# Exploring a nanobody interface on a YlxR family protein

The surface this nanobody covers is largely helical, with hydrophobic side chains set among acidic ones and bordered by loop residues and a small basic patch. It belongs to a YlxR family protein from a Clostridiaceae bacterium.

Target sequence: MCAGCRERFEKTSMIRVARSPEGSAMYDPTKRITGRGAYLCYNRKCIDIARKRRALERALKVNIPDSLWEELGRALEEHTADEVIGSDCRSNTK

Starting nanobody: QVQLVETGGGLVQPGGSLRLSCTASGFTISDNLMTWYRQAPGKQRELVAVITPTGRVANYTDSVRGRFTISRDNTKNMVYLQMNSLKPEDTAVYYCNVYGSNSWGQGTQVTVSS

Backbone model:
């Protein structure tokens, strides 16, 4: 379920934020960090809503620094096109 | 009602070009990663290209990189796919979508044949 819009989607089709074993939140673009995760659509409005509602803080039960929210917004514009292509088009060959 | 309508497909010779258009209605595309997928007969639908919400960054599968260009016009609520140097293996129905959505339009047929 997306923490912003509350709609249900496949987890592989959403942004993942994970709680590390050390108890800090981090962007998990490869979805390989073990532990509790929260999910957002690849959508600027969902990121903004989740930030305003403190949705990741509730889901992960840790403080979410402003720098992480800013990282998610930048990733949407700078890195997610590469991340999406890497996960979808190469899954059958790797 | 949310809809995506793909147009611009057709029959072309190898080496030819086509420009696909996608018109979105019932929502605005400006907040979303937008994608093109294609499905050849008897195959699963596959991702072809992705573009970020502002259109600043795009990426492609290796099979089309350098030949296809995805673009968007958020003011017209449209997404495009410019396809150059077309090959027979590009023959498929092409679909645009919001990344992560399972709601598909009718698609547009592209056929590359000599």
């Amino acid at each position: 379920m997306c923490a912003g819009c509350r709609e249900r989607f496949e987890k592989t089709s959403m942004i993942r934020v994970a709680r590390s074993p050390e108890g800090s939140a981090m962007y998990d673009p490869t979805k390989r960090i073990t532990g509790r995760g929260a999910y957002l659509c690849y959508n600027r409005k969902c990121i903004d809503i989740a930030r305003k509602r403190r949705a990741l803080e509730r889901a992960l039960k840790v403080n979410i620094p402003d720098s992480l929210w800013e990282e998610l917004g930048r990733a949407l514009e700078e890195h997610t096109a590469d991340e999406v292509i890497g996960s979808d088009c190469r899954s059958n060959t790797k | 009602q949310v809809q995506l309508v793909e147009t611009g497909g057709g029959l072309v010779q190898p080496g030819g070009s086509l420009r696909l258009s996608c018109t979105a209605s019932g929502f605005t595309i400006s907040d979303n990663l937008m994608t093109w997928y294609r499905q050849a007969p008897g195959k699963q639908r596959e991702l072809v290209a992705v573009i970020t919400p502002t259109g600043r960054v795009a990426n492609y599968t290796d099979s089309v990189r350098g030949r296809f260009t995805i673009s968007r016009d958020n003011t017209k609520n449209m997404v495009y796919l410019q396809m150059n140097s077309l090959k027979p293996e590009d023959t498929a129905v092409y679909y645009c979508n919001v990344y992560g959505s399972n709601s598909w339009g009718q698609g547009t047929q592209v056929t590359v044949s000599s």

All structures here, and all judgments of whether a change helps, harms or preserves binding, are computed rather than measured. Numbering is sequential along each chain and follows no antibody scheme.

In the starting model, the binder's CDR1 loop meets target Tyr42 through Lys45, along with Leu76. CDR2 and framework residue Leu47 follow the target's helical stretch from Leu76 to Asp88, while CDR3 reaches target Ser13, Tyr42 and Val84. Each variant is built from and compared with the template, meaning the best design so far.

## Thr52Leu

What happens when leucine replaces Thr52 in the binder's CDR2? The variant is expected to be a much weaker binder. Threonine rests against target Glu77 and forms a hydrogen bond with it, whereas the leucine variant cannot be placed reliably on the target. Leucine is larger and has no hydroxyl, so either difference could be responsible.

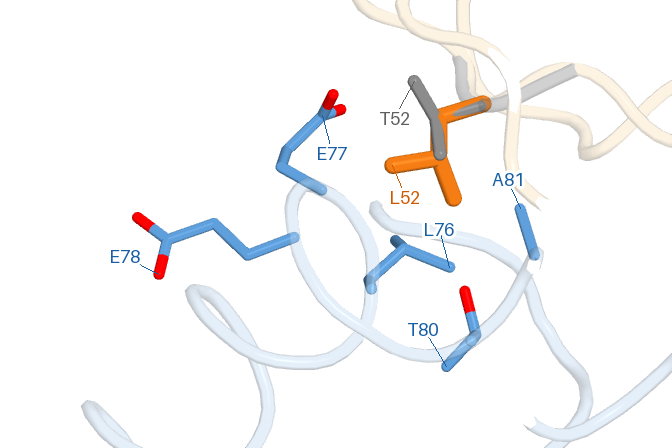
Thr52Leu is overlaid on the earlier pose near target Leu76, Glu77 and Ala81, with the old side chain gray, the new one orange and target residues blue. Each close-up shows one of several predicted models, with close polar atoms joined by dashes; only those that persist from model to model count as bonds in the text.

## Thr52Tyr

How does tyrosine fare at the same position? It underperforms badly in silico. No dependable binding arrangement emerges to replace the one in which Thr52 meets target Glu77. Tyrosine has a hydroxyl, but carries it at the end of a large ring that probably cannot fit where threonine sits.

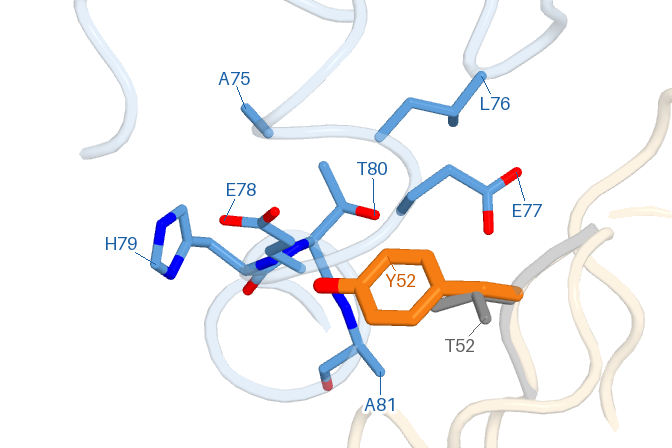
Thr52Tyr is overlaid on the earlier pose beside target residues Ala75 through Ala81.

## Val50Leu

What does one extra carbon do at binder Val50, also in CDR2? With leucine, the modelled interaction gets weaker. Valine lies against a hydrophobic patch formed by target Ala81, Val84 and Ile85, while the variant's position on the target is uncertain. Both side chains are nonpolar, which suggests that this patch selects for shape as well as chemistry.

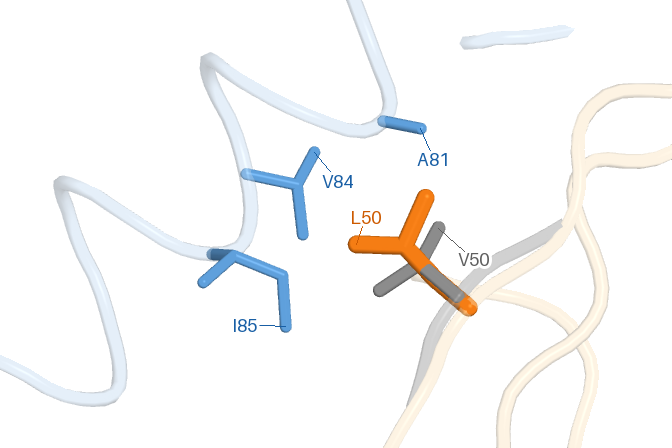
Val50Leu is superimposed on the earlier pose with target Ala81, Val84 and Ile85.

## Asn32Ser

What follows when Asn32 in the binder's CDR1 becomes serine? This variant is expected to be a stronger binder, and it becomes the template. Asparagine and serine both form a hydrogen bond with target Asn43, so the contacts alone do not explain the gain. Possibly the shorter side chain makes that bond with less crowding.

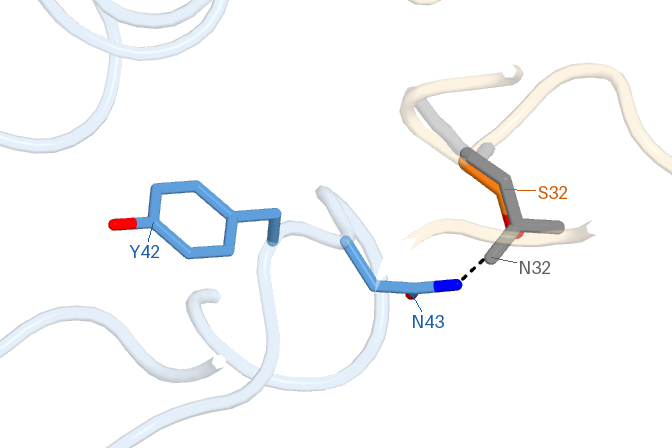
Asn32Ser is shown beside target Tyr42 and Asn43.

## Pro53Leu

With Ser32 in place, how does the binder respond to leucine at Pro53 in CDR2? The modelled interaction gets much weaker. Proline sits against target Leu76 and Glu77, whereas leucine touches Leu76 and Arg44. Next door, binder Thr54 loses both its backbone hydrogen bond and its packing with Glu77. Proline's ring restricts the backbone, and it may hold this loop in a shape that suits the target helix.

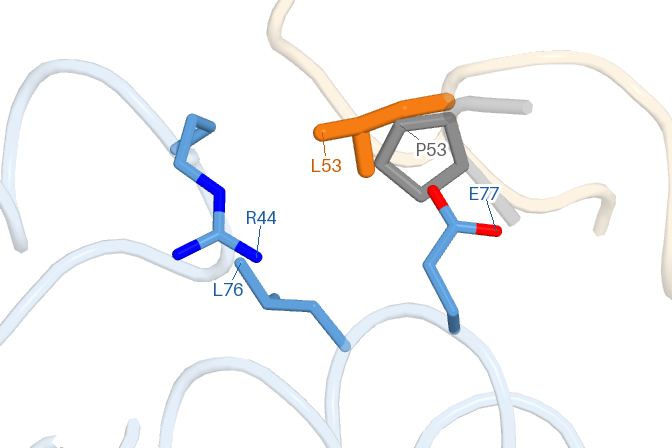
Pro53Leu is shown with target Arg44, Leu76 and Glu77.

## Pro53Ile

And if binder Pro53 becomes isoleucine? The variant underperforms the template in silico. Isoleucine keeps proline's contacts with target Leu76 and Glu77 and adds a hydrogen bond between its backbone and that of Leu76. However, the binder shifts, and its Leu33 gains contact with Leu76 while losing a backbone hydrogen bond to target Tyr42. A bond gained locally may not repay a disturbance elsewhere.

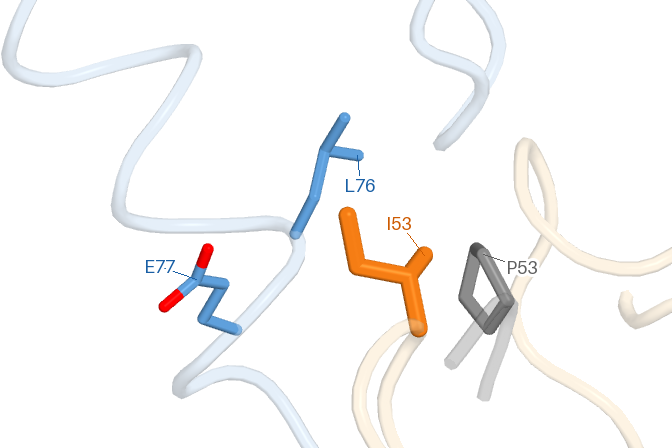
Pro53Ile appears next to target Leu76 and Glu77.

## Asn59Asp

What is the effect of turning binder Asn59, in CDR2, into aspartate? The result is expected to be a far weaker binder. Asparagine lies against target Ala81, Asp82 and Ile85 and forms a hydrogen bond with Asp82. Aspartate still touches Ala81 and Ile85, but puts a negative charge close to Asp82.

The likely repulsion may explain why the binder moves. Its Arg56 gains a salt bridge to target Glu77, and its Val57 meets Glu77 and Glu78. Meanwhile, binder Asp31 lets go of target Arg44 and Lys45, and binder Ser32 loses its bond to Asn43.

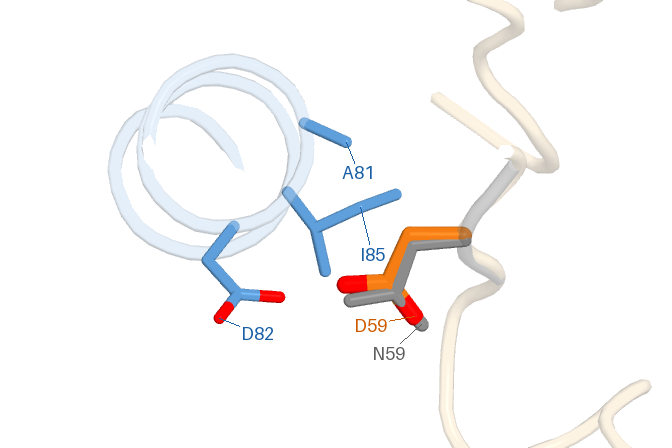
Asn59Asp is shown with target Ala81, Asp82 and Ile85, with the old binder overlaid on the new pose.

## Thr52Asp

How does aspartate do in place of binder Thr52? It underperforms by a wide margin in silico. Threonine's contacts with target Glu77 give way to a complex with no trustworthy orientation. Aspartate is small and polar, but it would bring a negative charge next to that glutamate, a plausible source of repulsion.

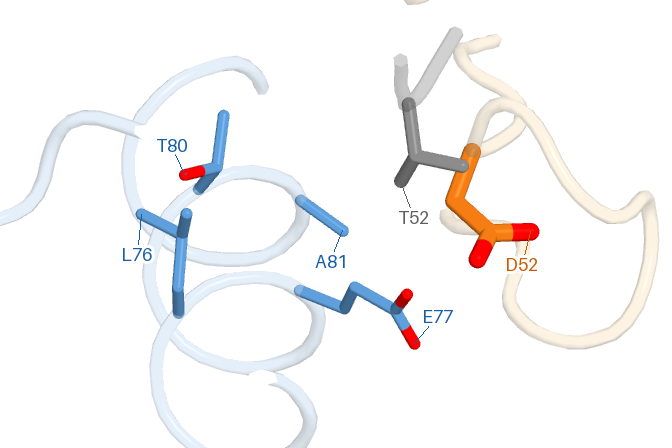
Thr52Asp is drawn with target Leu76, Glu77, Thr80 and Ala81.

## Thr52Met

What about flexible methionine at binder position 52? The modelled interaction gets far weaker. Methionine lacks the hydroxyl that threonine offers target Glu77, and the variant finds no convincing placement. Taken with leucine, tyrosine and aspartate, this suggests a site suited to a compact, uncharged side chain.

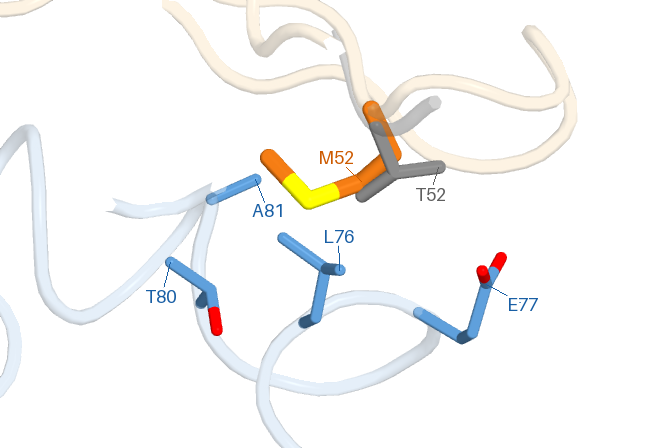
Thr52Met appears alongside target Leu76, Glu77, Thr80 and Ala81.

## Thr54Asn

What happens when asparagine replaces Thr54 in the binder's CDR2? The variant outperforms the template in silico and takes its place, carrying Ser32 and Asn54 forward. Like threonine, asparagine lies against target Glu77 and makes both backbone and side-chain hydrogen bonds with it.

Binder Thr52 actually loses its own hydrogen bond to Glu77, so the contacts give no clear reason for the gain. The amide may simply meet the glutamate at a better angle. The result also suggests that Thr52 matters for its fit, beyond that one bond.

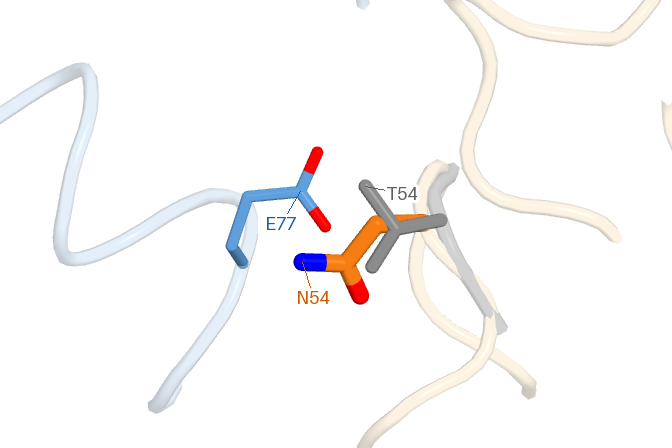
Thr54Asn is shown with target Glu77.

## Leu33Asp

How does the new template respond when Leu33 in CDR1 becomes aspartate? The modelled interaction gets much weaker. In this template, leucine nestles against target Tyr42 and Thr80, and its backbone pairs with that of Tyr42. With aspartate, the binder cannot be positioned reliably. Shielding a charge from water is costly, which probably makes aspartate a poor occupant of this site.

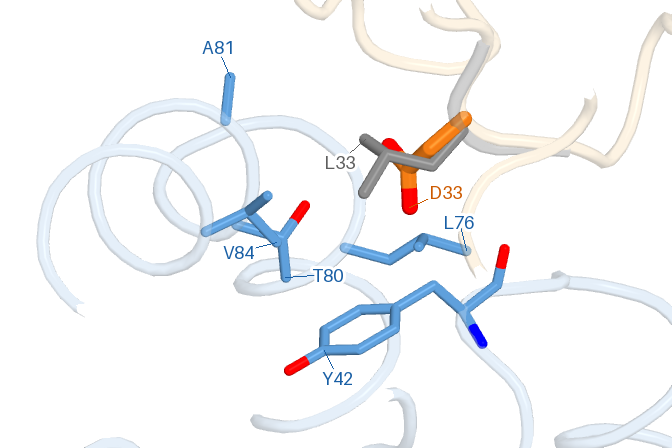
Leu33Asp is overlaid on the earlier pose among target Tyr42, Leu76, Thr80, Ala81 and Val84.

## Tyr99Ser

What comes of exchanging Tyr99 in the binder's CDR3 for serine? This variant is expected to be a much weaker binder. Tyrosine spans target Ser13, Tyr42 and Val84, three residues far apart in sequence, and the serine variant has no well-defined place on the target. Serine keeps a hydroxyl but has neither the reach nor the broad surface of the ring, which are probably what this position needs.

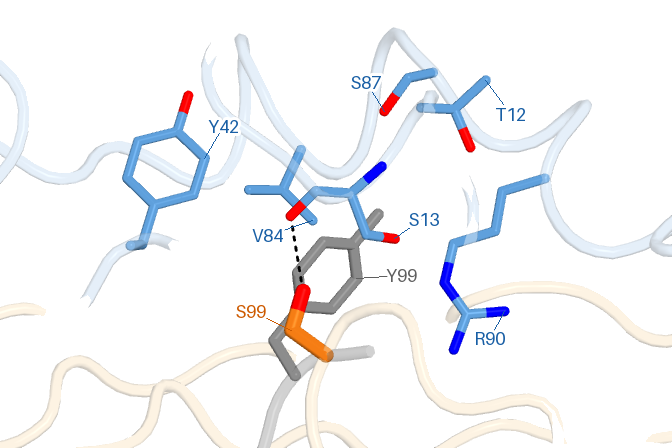
Tyr99Ser is shown with target residues including Ser13, Tyr42 and Val84.

## Asp31His

How does histidine compare with Asp31 in the binder's CDR1? It underperforms severely in silico. In the template, aspartate touches target Arg44 and Lys45, forming both a salt bridge and a backbone hydrogen bond with Arg44. The histidine variant yields no reliable arrangement. Histidine is bulkier and mostly neutral, so it likely forfeits the attraction to this basic patch.

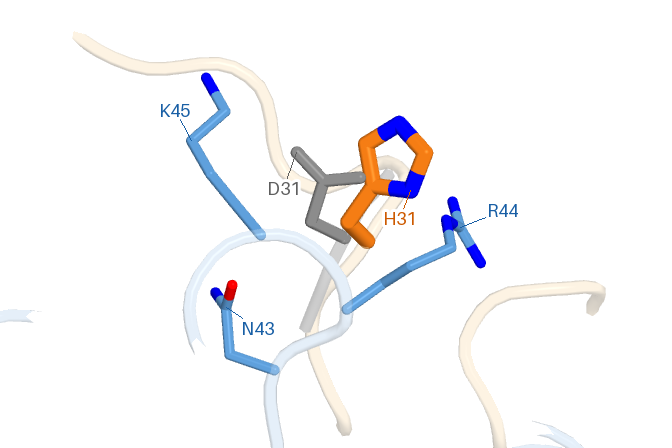
Asp31His is superimposed on the earlier pose beside target Asn43, Arg44 and Lys45.

## Gly100Lys

What does lysine do in place of binder Gly100 in CDR3? The modelled interaction becomes far weaker. Glycine only grazes target Phe9 and Ser13, and lysine finds no lasting partner.

The binder shifts, bringing its Leu47 against target Val84, its Val57 against Glu77, and its Arg56 near the like charge of target Arg74. Binder Asp31 loses its backbone bond to Arg44 and its packing with Arg44 and Lys45. Glycine may be useful here for its small size or its backbone freedom.

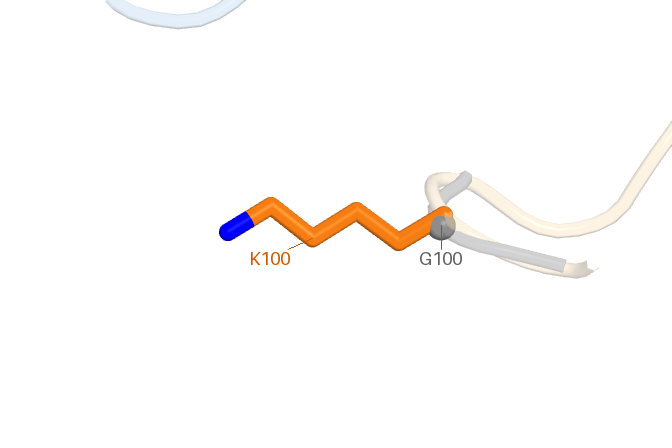
Gly100Lys is shown with the old binder overlaid on the new pose and no target residue near enough to draw.

## Pro53Glu

What if binder Pro53 becomes glutamate? The variant is expected to be a far weaker binder. Proline's contacts with target Leu76 and Glu77 disappear, and glutamate makes no consistent ones of its own. In the shifted complex, binder Leu47 gains contacts with target Val84 and Asp88, and binder Arg56 forms a salt bridge with Glu77. Binder Asp31 loses its backbone bond and packing at the basic patch.

Repulsion from Glu77 may contribute, but uncharged leucine and isoleucine also fall short here. Loss of proline's particular shape is an explanation that fits all three.

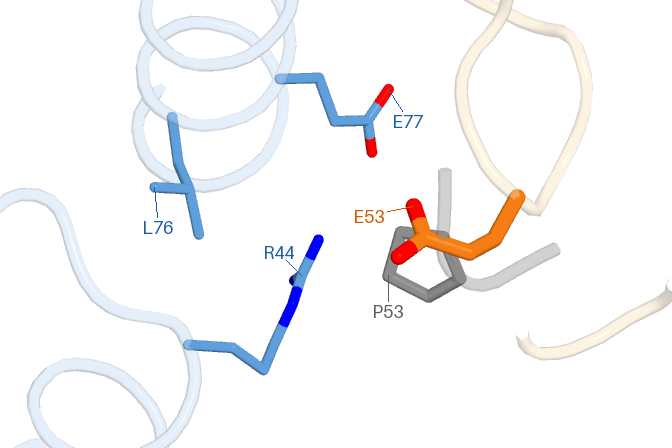
Pro53Glu is drawn with target Arg44, Leu76 and Glu77.

## Ser30Thr

How does threonine fare at Ser30 in the binder's CDR1? The modelled interaction stays about the same, and the template keeps serine. Ser30 has a backbone hydrogen bond with target Arg44, whereas threonine makes no persistent contact. That bond therefore seems to contribute little.

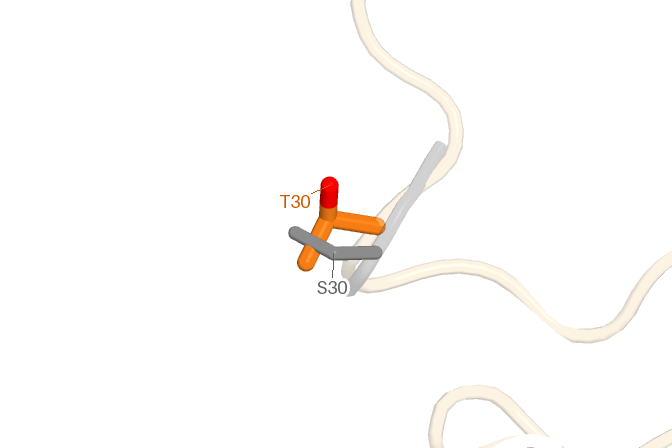
Ser30Thr is shown with no target residue close enough to draw.

## Asn59Met

What happens with methionine at binder Asn59? The variant underperforms heavily in silico. Methionine preserves the contacts with target Ala81 and Ile85 but loses both the packing and the hydrogen bond with Asp82. Since aspartate also gives up that bond, the likely need here is a side chain that can donate a hydrogen bond to the target's carboxylate.

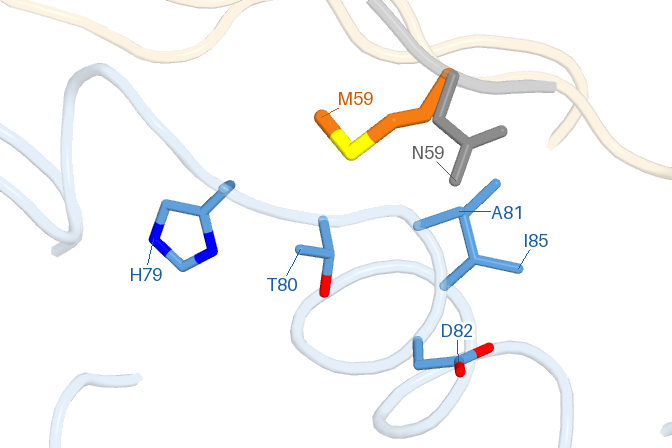
Asn59Met appears with target residues including Ala81, Asp82 and Ile85.

## The resulting design and what the target favors

The best design carries the substitutions Asn32Ser and Thr54Asn. It is expected to be a much stronger binder than the starting nanobody, although its interface is predicted with only moderate confidence.

Final nanobody: QVQLVETGGGLVQPGGSLRLSCTASGFTISDSLMTWYRQAPGKQRELVAVITPNGRVANYTDSVRGRFTISRDNTKNMVYLQMNSLKPEDTAVYYCNVYGSNSWGQGTQVTVSS

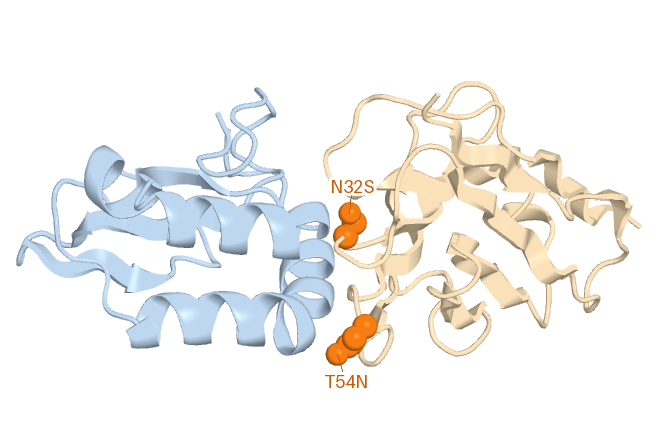
The whole final complex shows the target in pale blue and the binder in pale orange, with the Asn32Ser and Thr54Asn side chains as orange spheres.

Around target Tyr42 through Lys45, the predictions favor a negative charge at binder position 31, a small hydrogen-bonding serine at 32 and a hydrophobic leucine at 33. Position 30 tolerates either serine or threonine. In CDR3, they favor a broad aromatic side chain at 99, bridging target Ser13, Tyr42 and Val84, followed by glycine at 100.

Along the target's helical stretch, they favor compact residues that fit closely: binder Val50 on the hydrophobic patch, and Thr52 and Pro53 by target Glu77. Neutral hydrogen-bond donors suit the acidic residues there, with binder Asn54 facing Glu77 and binder Asn59 facing Asp82.

The predictions argue against added bulk at binder positions 50, 52, 53 and 100, and against negative charge at 33, 52, 53 and 59. They also disfavor giving up the charge at 31, the amide at 59 or the ring at 99.